# Minibinder mutations against a DUF1569 domain-containing protein

The target is a DUF1569 domain-containing protein from Seonamhaeicola.

Target sequence: MKSLFESEALEEVLLRINKLKSSSKPKWGSMNASQMVKHCHGPIEVAMGTKQLDANIGFMKKLVFRLFKSALYNDRSYKQGIPTAPEYVVRDTPVFKTEKDQLITLVKAFNGLKDKKEWNTHPLFGKLTAEQWAKSQYKHLDHHLRQFGV

Starting binder sequence: GEEEDVEVSEEEIEEFKKEFEKEMEENGLNLDSLFDSPEERDRLFTDLARAALRYRRKESPKYERDALKALLAFINGMTPDARERFVRKMLSFV

Modelled complex:
Amino acid sequence: MKSLFESEALEEVLLRINKLKSSSKPKWGSMNASQMVKHCHGPIEVAMGTKQLDANIGFMKKLVFRLFKSALYNDRSYKQGIPTAPEYVVRDTPVFKTEKDQLITLVKAFNGLKDKKEWNTHPLFGKLTAEQWAKSQYKHLDHHLRQFGV
Amino acid sequence: GEEEDVEVSEEEIEEFKKEFEKEMEENGLNLDSLFDSPEERDRLFTDLARAALRYRRKESPKYERDALKALLAFINGMTPDARERFVRKMLSFV
Repeated sequence: MKSLFESEALEEVLLRINKLKSSSKPKWGSMNASQMVKHCHGPIEVAMGTKQLDANIGFMKKLVFRLFKSALYNDRSYKQGIPTAPEYVVRDTPVFKTEKDQLITLVKAFNGLKDKKEWNTHPLFGKLTAEQWAKSQYKHLDHHLRQFGV
Repeated sequence: GEEEDVEVSEEEIEEFKKEFEKEMEENGLNLDSLFDSPEERDRLFTDLARAALRYRRKESPKYERDALKALLAFINGMTPDARERFVRKMLSFV
């Protein structure tokens, strides 16, 4: 899995984001392009500690999420139509240009954390290394960029 | 053991199993339907509940590994269709 701390992966992702148009159509799922771009803010904000997930789930569910932690950063593609955390669901009609500019800002800000020594524990999946965090961010962005054919 | 072993009674394990059964039911799962062998089910579920309760009381890396190992054994003891259904429902937010 590529890591969002690598300069080549950063440049690739930024180029793919810049190919998105407000009129871009998804290959699967129900989000429009504006909603997808805003949806992609959430996992980056969680990684950076500026967004919280509600981890008020049962203890057995917590263990199951922890057992599947490697799915965040392994080489296996996500399945199409995978359920998302409620905090990542976009219900409004976001402004495409605003949310795209913010996504670019967030992706660059995350890359700037490559030398960060201490990382927060993922509220569902447990502790991740810096490399595992960076792979997980690339994997999530790549999934949704492919969803929109970019 | 190491780092002050957590002691759990059989009564506490049985109460914790009820908590897990309730959680499974809330997610549309029935424990008895996940296994072909009641004996294997009871053994694996008791092992899981014990390891998980120890981890809940002391969040050490060792207890986490023990709980995850017991959970994996519990899942692998299910019928193939039950394994897929269990994982799908437990990783769902709805």

All structures and binding effects here are computed predictions that only experiments could confirm.

## Met24→Lys + Leu48→Ala + Phe74→Tyr

How does this variant fare against the target compared with the starting design?

Result: It is predicted to fare about equally, so the starting design remains the running best. All three binder positions lie near target Met60. Lys24 in helix 1 still rests against it, probably using the hydrocarbon part of its side chain. Ala48 in helix 2 gives up a marginal contact, and Tyr74 in helix 3 loses phenylalanine's packing. Other binder residues also surround Met60, which may cushion these losses.

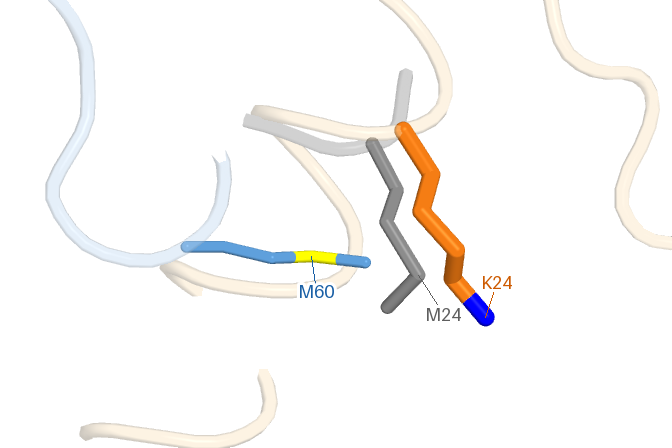
Met24→Lys beside target Met60, with the old side chain gray, the new one orange and the target blue. The close-ups each come from a single predicted structure, whose polar contacts are dashed; only those that persist from model to model count as bonds in the text.

## Tyr55→Leu + Asp81→Ala + Phe93→Pro

What do these mutations do to the interaction with the target?

Result: Nothing notable; the modelled interaction holds, and the running best is unchanged. In helix 2, Leu55 keeps target Phe59 but loses Leu63 and the hydrogen bond to Arg66. In the binder's tail, Pro93 meets target Thr84 and Ala85, letting go of Phe65, Pro86 and Leu124. Position 81 has no steady contact. New interactions may compensate, including a salt bridge from binder Glu59 to target Arg66.

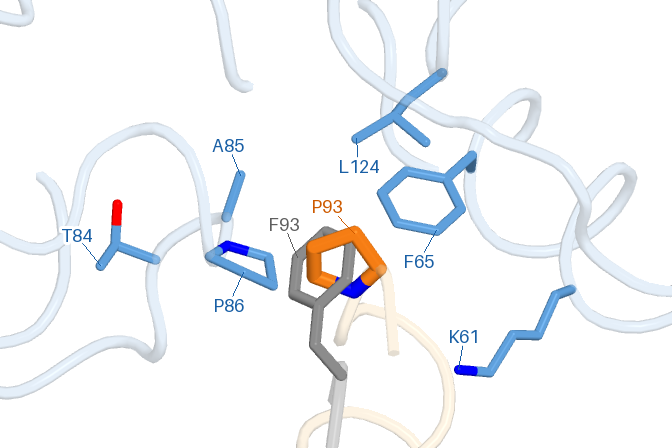
Phe93→Pro with target Lys61, Phe65, Thr84, Ala85, Pro86 and Leu124.

## Lys18→Arg + Val87→Leu + Phe93→Pro

Is there any binding penalty from this combination?

Result: None is predicted, and no bonus either, so it is not adopted. Binder position 18 stays off the interface, and Leu87 in helix 4 meets target Phe68 as valine does. Pro93 retains target Phe65 and Leu124, while binder Val94 gains a backbone hydrogen bond to target Lys61. The aromatic ring at 93 appears dispensable here.

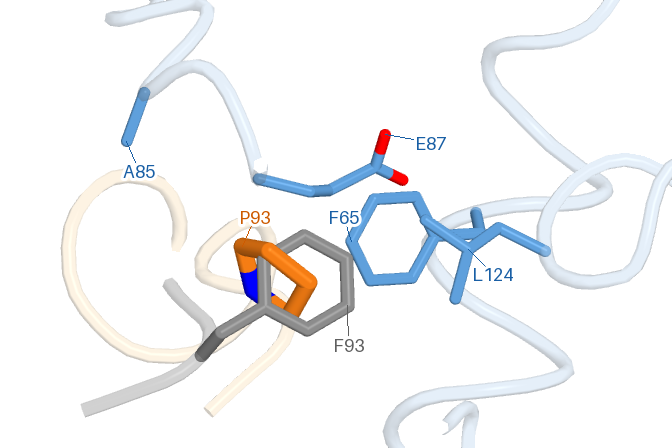
Phe93→Pro near target Phe65, Ala85, Glu87 and Leu124, with the old binder laid onto the new pose.

## Arg56→Glu

If we make Arg56→Glu, do we lose affinity?

Result: Yes, predicted affinity falls sharply, and Arg56 stays. This helix 2 arginine lies against target Phe59. Glutamate is shorter and negatively charged, so it may suit an aromatic neighbour poorly. The variant yields no reliable bound structure, however, so its contacts cannot confirm this.

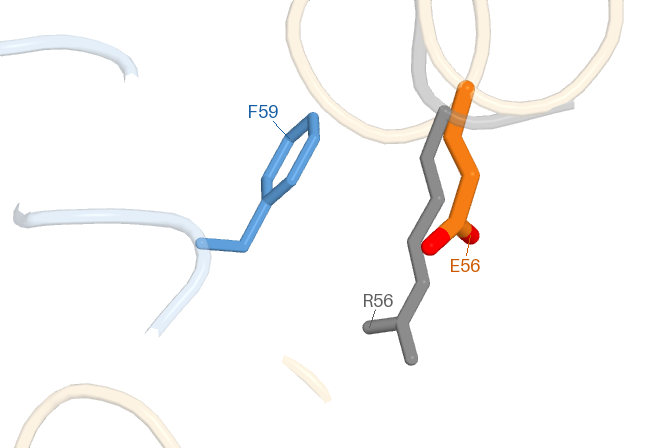
Arg56→Glu beside target Phe59, with the variant laid onto the earlier design's pose.

## Ser92→Tyr

How does the Ser92→Tyr variant compare with the running best?

Result: It is predicted to fare better and becomes the running best. Ser92, in the tail, offers a backbone hydrogen bond to target Lys61. Tyrosine instead nestles against target Phe65, Pro83, Thr84 and Ala85, plausibly covering surface that serine is too small to reach. Binder Phe93 also gains contact with target Tyr78 and a backbone-to-backbone hydrogen bond with Pro83.

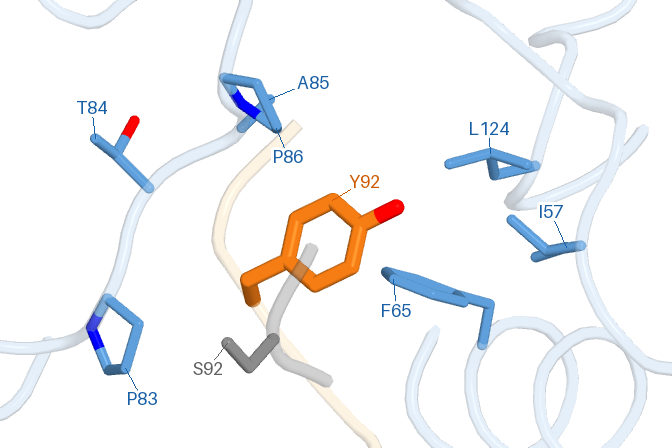
Ser92→Tyr among target Phe65, Pro83, Thr84 and Ala85, with the old binder laid onto the new pose.

## Tyr92→Gln

What does Tyr92→Gln do to the interaction?

Result: It loosens the modelled interaction, so Tyr92 stays. Glutamine only grazes target Lys61, Pro83 and Thr84, and binder Phe93 loses target Tyr78. A flexible polar side chain seems a poor substitute for the broad ring on this largely nonpolar patch.

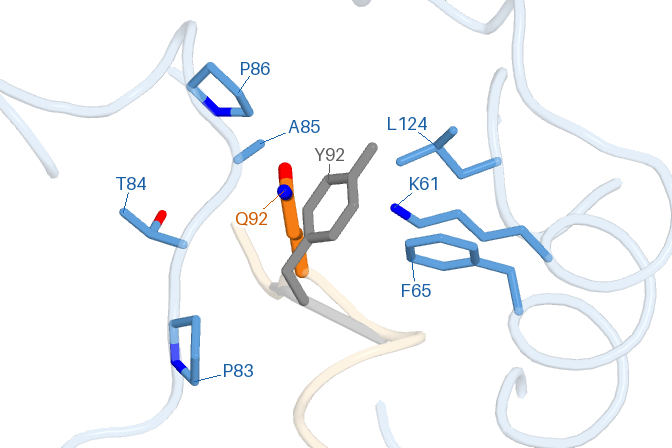
Tyr92→Gln with target Lys61, Phe65, Pro83, Thr84 and Ala85.

## Leu71→Phe

Does Leu71→Phe carry a binding penalty?

Result: Yes, a penalty is predicted, and leucine is retained. From helix 3, Leu71 contacts target Leu63, Val64 and Leu67. Phenylalanine keeps these and adds Met60, but binder Leu68 loses target Leu63. The larger ring may disturb an already snug fit.

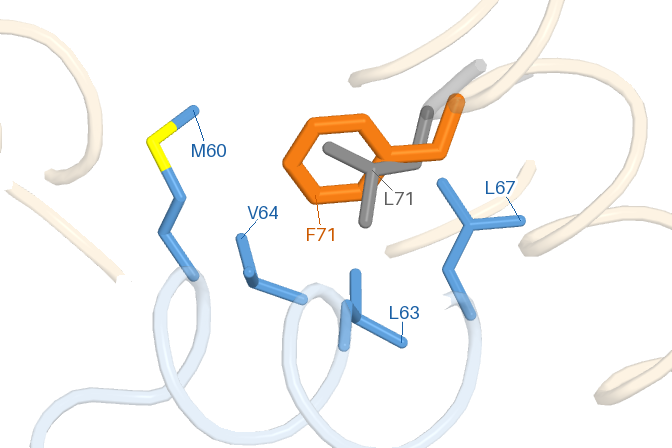
Leu71→Phe with target Met60, Leu63, Val64 and Leu67.

## Tyr55→Trp + Arg56→Trp + Leu72→Val

Do we lose affinity with these mutations?

Result: Yes, computed affinity falls, and the variant is dropped. Both tryptophans still touch target Phe59, Trp55 keeps target Leu63, and Val72 keeps target Leu67. The hydrogen bond from binder Tyr55 to target Arg66 disappears. That loss or the added bulk could matter, but no single mutation can be blamed.

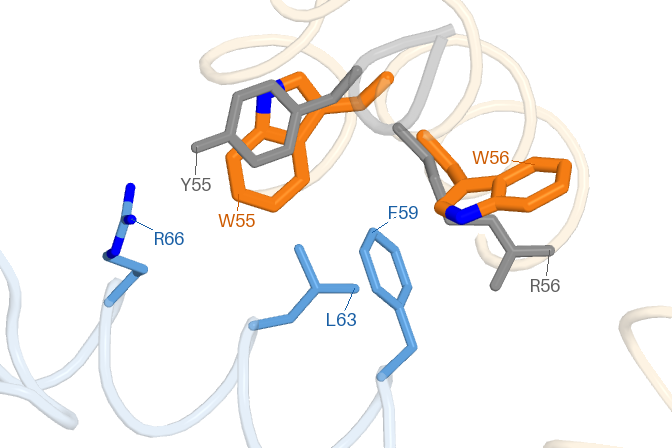
Tyr55→Trp + Arg56→Trp with target Phe59, Leu63 and Arg66.

## Leu72→Arg

How does the Leu72→Arg variant fare relative to the running best?

Result: About equally in the prediction, so Leu72 remains. Either side chain reaches target Leu67 from helix 3. Arginine's hydrocarbon stem can presumably stand in for leucine while its charge stays exposed to water.

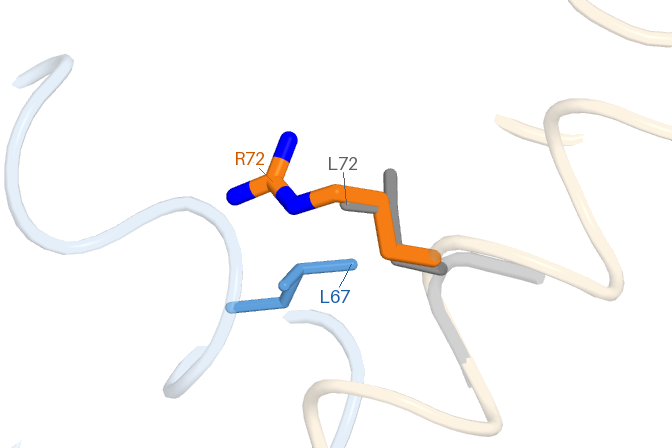
Leu72→Arg beside target Leu67.

## Arg56→Phe + Ala67→Arg + Leu68→Ile

What happens to the interaction in this variant?

Result: It is predicted to loosen greatly, and the running best stands. Binder Arg67 presses against target Leu63, which alanine only skims, but brings a positive charge close to target Arg66. Ile68 loses target Leu63, Phe56 has no steady contact, and binder Phe16 and Tyr55 both leave target Phe59. Charge repulsion and lost packing may both contribute.

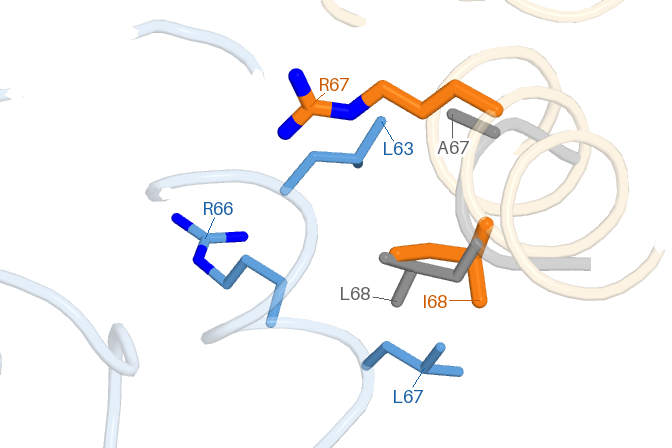
Leu68→Ile + Ala67→Arg with target Leu63, Arg66 and Leu67.

## Glu23→Val + Glu64→Ile + Lys89→Pro

Any binding penalty from these mutations?

Result: Yes, there is a computed penalty, so none is kept. Glu23 in helix 1 hydrogen-bonds to the backbone of target Phe59, Met60 and Lys61, apparently capping the start of that helix. Valine cannot do this and simply leans on Lys61. Ile64 forfeits the salt bridge to target Arg66. Pro89, like lysine, hardly meets the target, though it could strain helix 4. The lost polar bonds are plausible causes, but the effects are not separated.

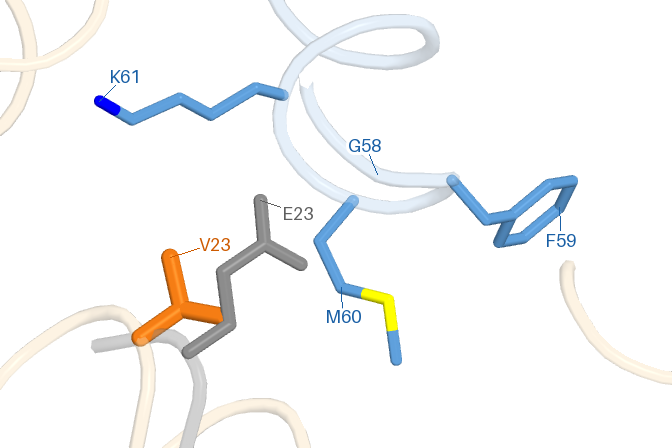
Glu23→Val with target Gly58, Phe59, Met60 and Lys61.

## Ala52→Tyr + Tyr55→Gln + Met90→Ile

If we make these mutations, does affinity drop?

Result: Yes, predicted affinity drops steeply, and the variant is set aside. Tyr52 settles against target Phe59 and Leu63, but Gln55 makes no steady contact and binder Arg56 leaves Phe59. Ile90 preserves methionine's contacts with target Met60, Lys61 and Val64. The pattern suggests disrupted packing along binder helix 2, without isolating a cause.

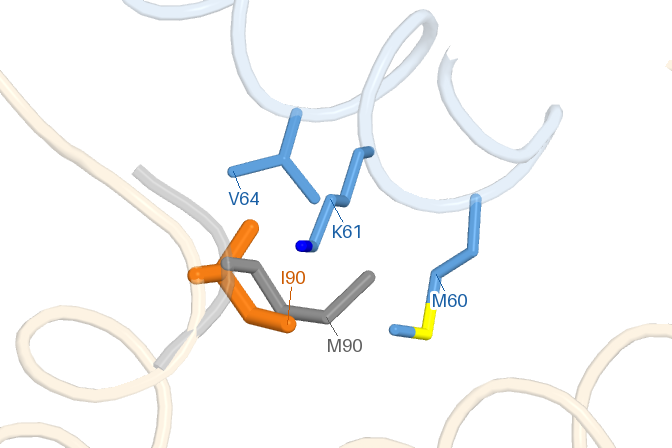
Met90→Ile with target Met60, Lys61 and Val64.

## Ile13→Val + Lys89→Asn + Phe93→Leu

How does this variant measure up to the running best?

Result: It is predicted to fare better, and all three mutations join Tyr92 in the running best. Leu93 keeps target Tyr78, Ile82 and the backbone bond with Pro83. It trades target Pro43, Tyr88, His140 and a backbone bond with Ala85 for Ala71 and Phe125, while binder Val94 gains target His143. Val13 is off the interface and Asn89 only brushes target Lys61, so a better-seated tail is the likeliest explanation, though Leu93 is not tested alone.

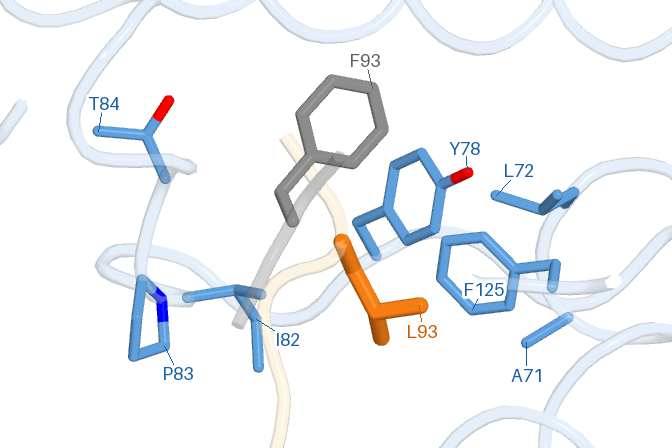
Phe93→Leu with target Ala71, Tyr78, Ile82, Pro83 and Phe125.

## Phe86→Tyr

What does Phe86→Tyr do to the interaction?

Result: Little; the modelled interaction holds, and Phe86 stays. Either ring contacts target Met60 and Val64 from helix 4, so the hydroxyl seems to be tolerated. Binder Ala52 slips off target Phe59 without evident cost.

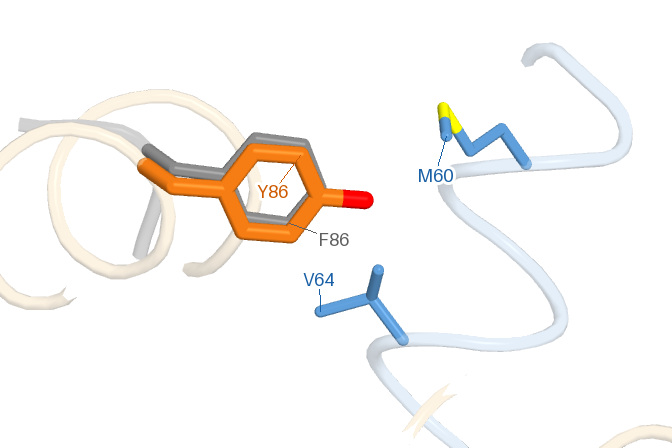
Phe86→Tyr with target Met60 and Val64.

## Ala52→Tyr + Tyr92→Met + Val94→Tyr

Does this combination bring a binding penalty?

Result: Yes, a large one is predicted, so it is not adopted. Met92 keeps target Phe65, Pro83 and Thr84 but loses Ala85, Pro86 and Leu124. Tyr94 abandons valine's site by target Tyr78, Ile82, His140 and His143, along with its backbone hydrogen bonds, and moves toward Phe65 and Phe125. Tyr52 only grazes target Leu63, and binder Arg56 again loses target Phe59. Both the tail and helix 2 may be responsible.

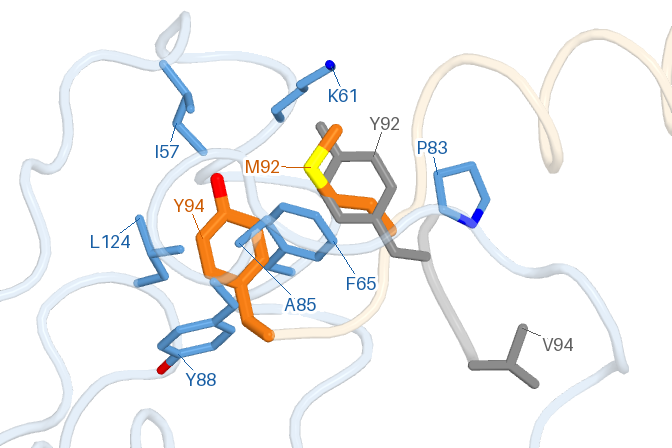
Val94→Tyr + Tyr92→Met near target Phe65, Pro83, Ala85 and Leu124, with the old binder laid onto the new pose.

## The overall best design

The best design carries Ile13→Val + Lys89→Asn + Ser92→Tyr + Phe93→Leu. It is predicted to bind far better than the start, with a confidently modelled interface.

Final sequence: GEEEDVEVSEEEVEEFKKEFEKEMEENGLNLDSLFDSPEERDRLFTDLARAALRYRRKESPKYERDALKALLAFINGMTPDARERFVRNMLYLV

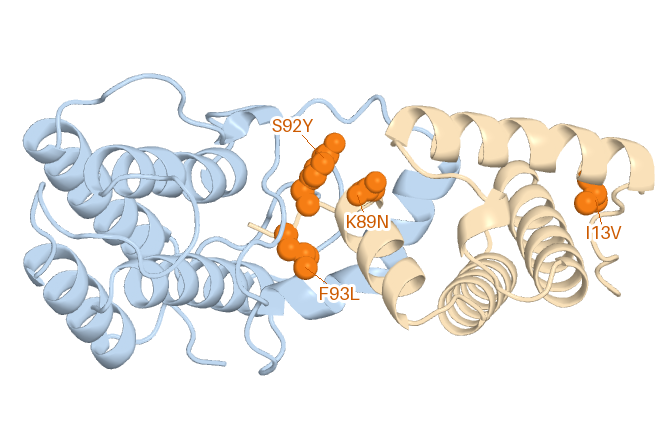
The final complex, with the target pale blue, the binder pale orange and the mutated side chains as orange spheres.

## What this target wants

The predictions favor a hydrophobic cradle for target Phe59, Met60, Leu63, Val64 and Leu67. The binder supplies it with aromatic rings at 16, 20, 55 and 86, leucines at 68 and 71, and Met90, with Arg56 alongside target Phe59. At its edges, they favor keeping binder Glu23 for the target's backbone and Glu64 for target Arg66.

In the tail, they favor tyrosine at 92, the one gain traced to a single mutation, followed by aliphatic Leu93 and Val94, which pair with the backbone of the target loop around Pro83. Binder position 72 tolerates arginine, and 86 tolerates tyrosine.

They disfavor glutamate at binder position 56, phenylalanine at 71 and glutamine at 92. Tyrosine at 52 or 94 and a positive charge beside target Arg66 also look worth avoiding, though that evidence comes only from combined mutations.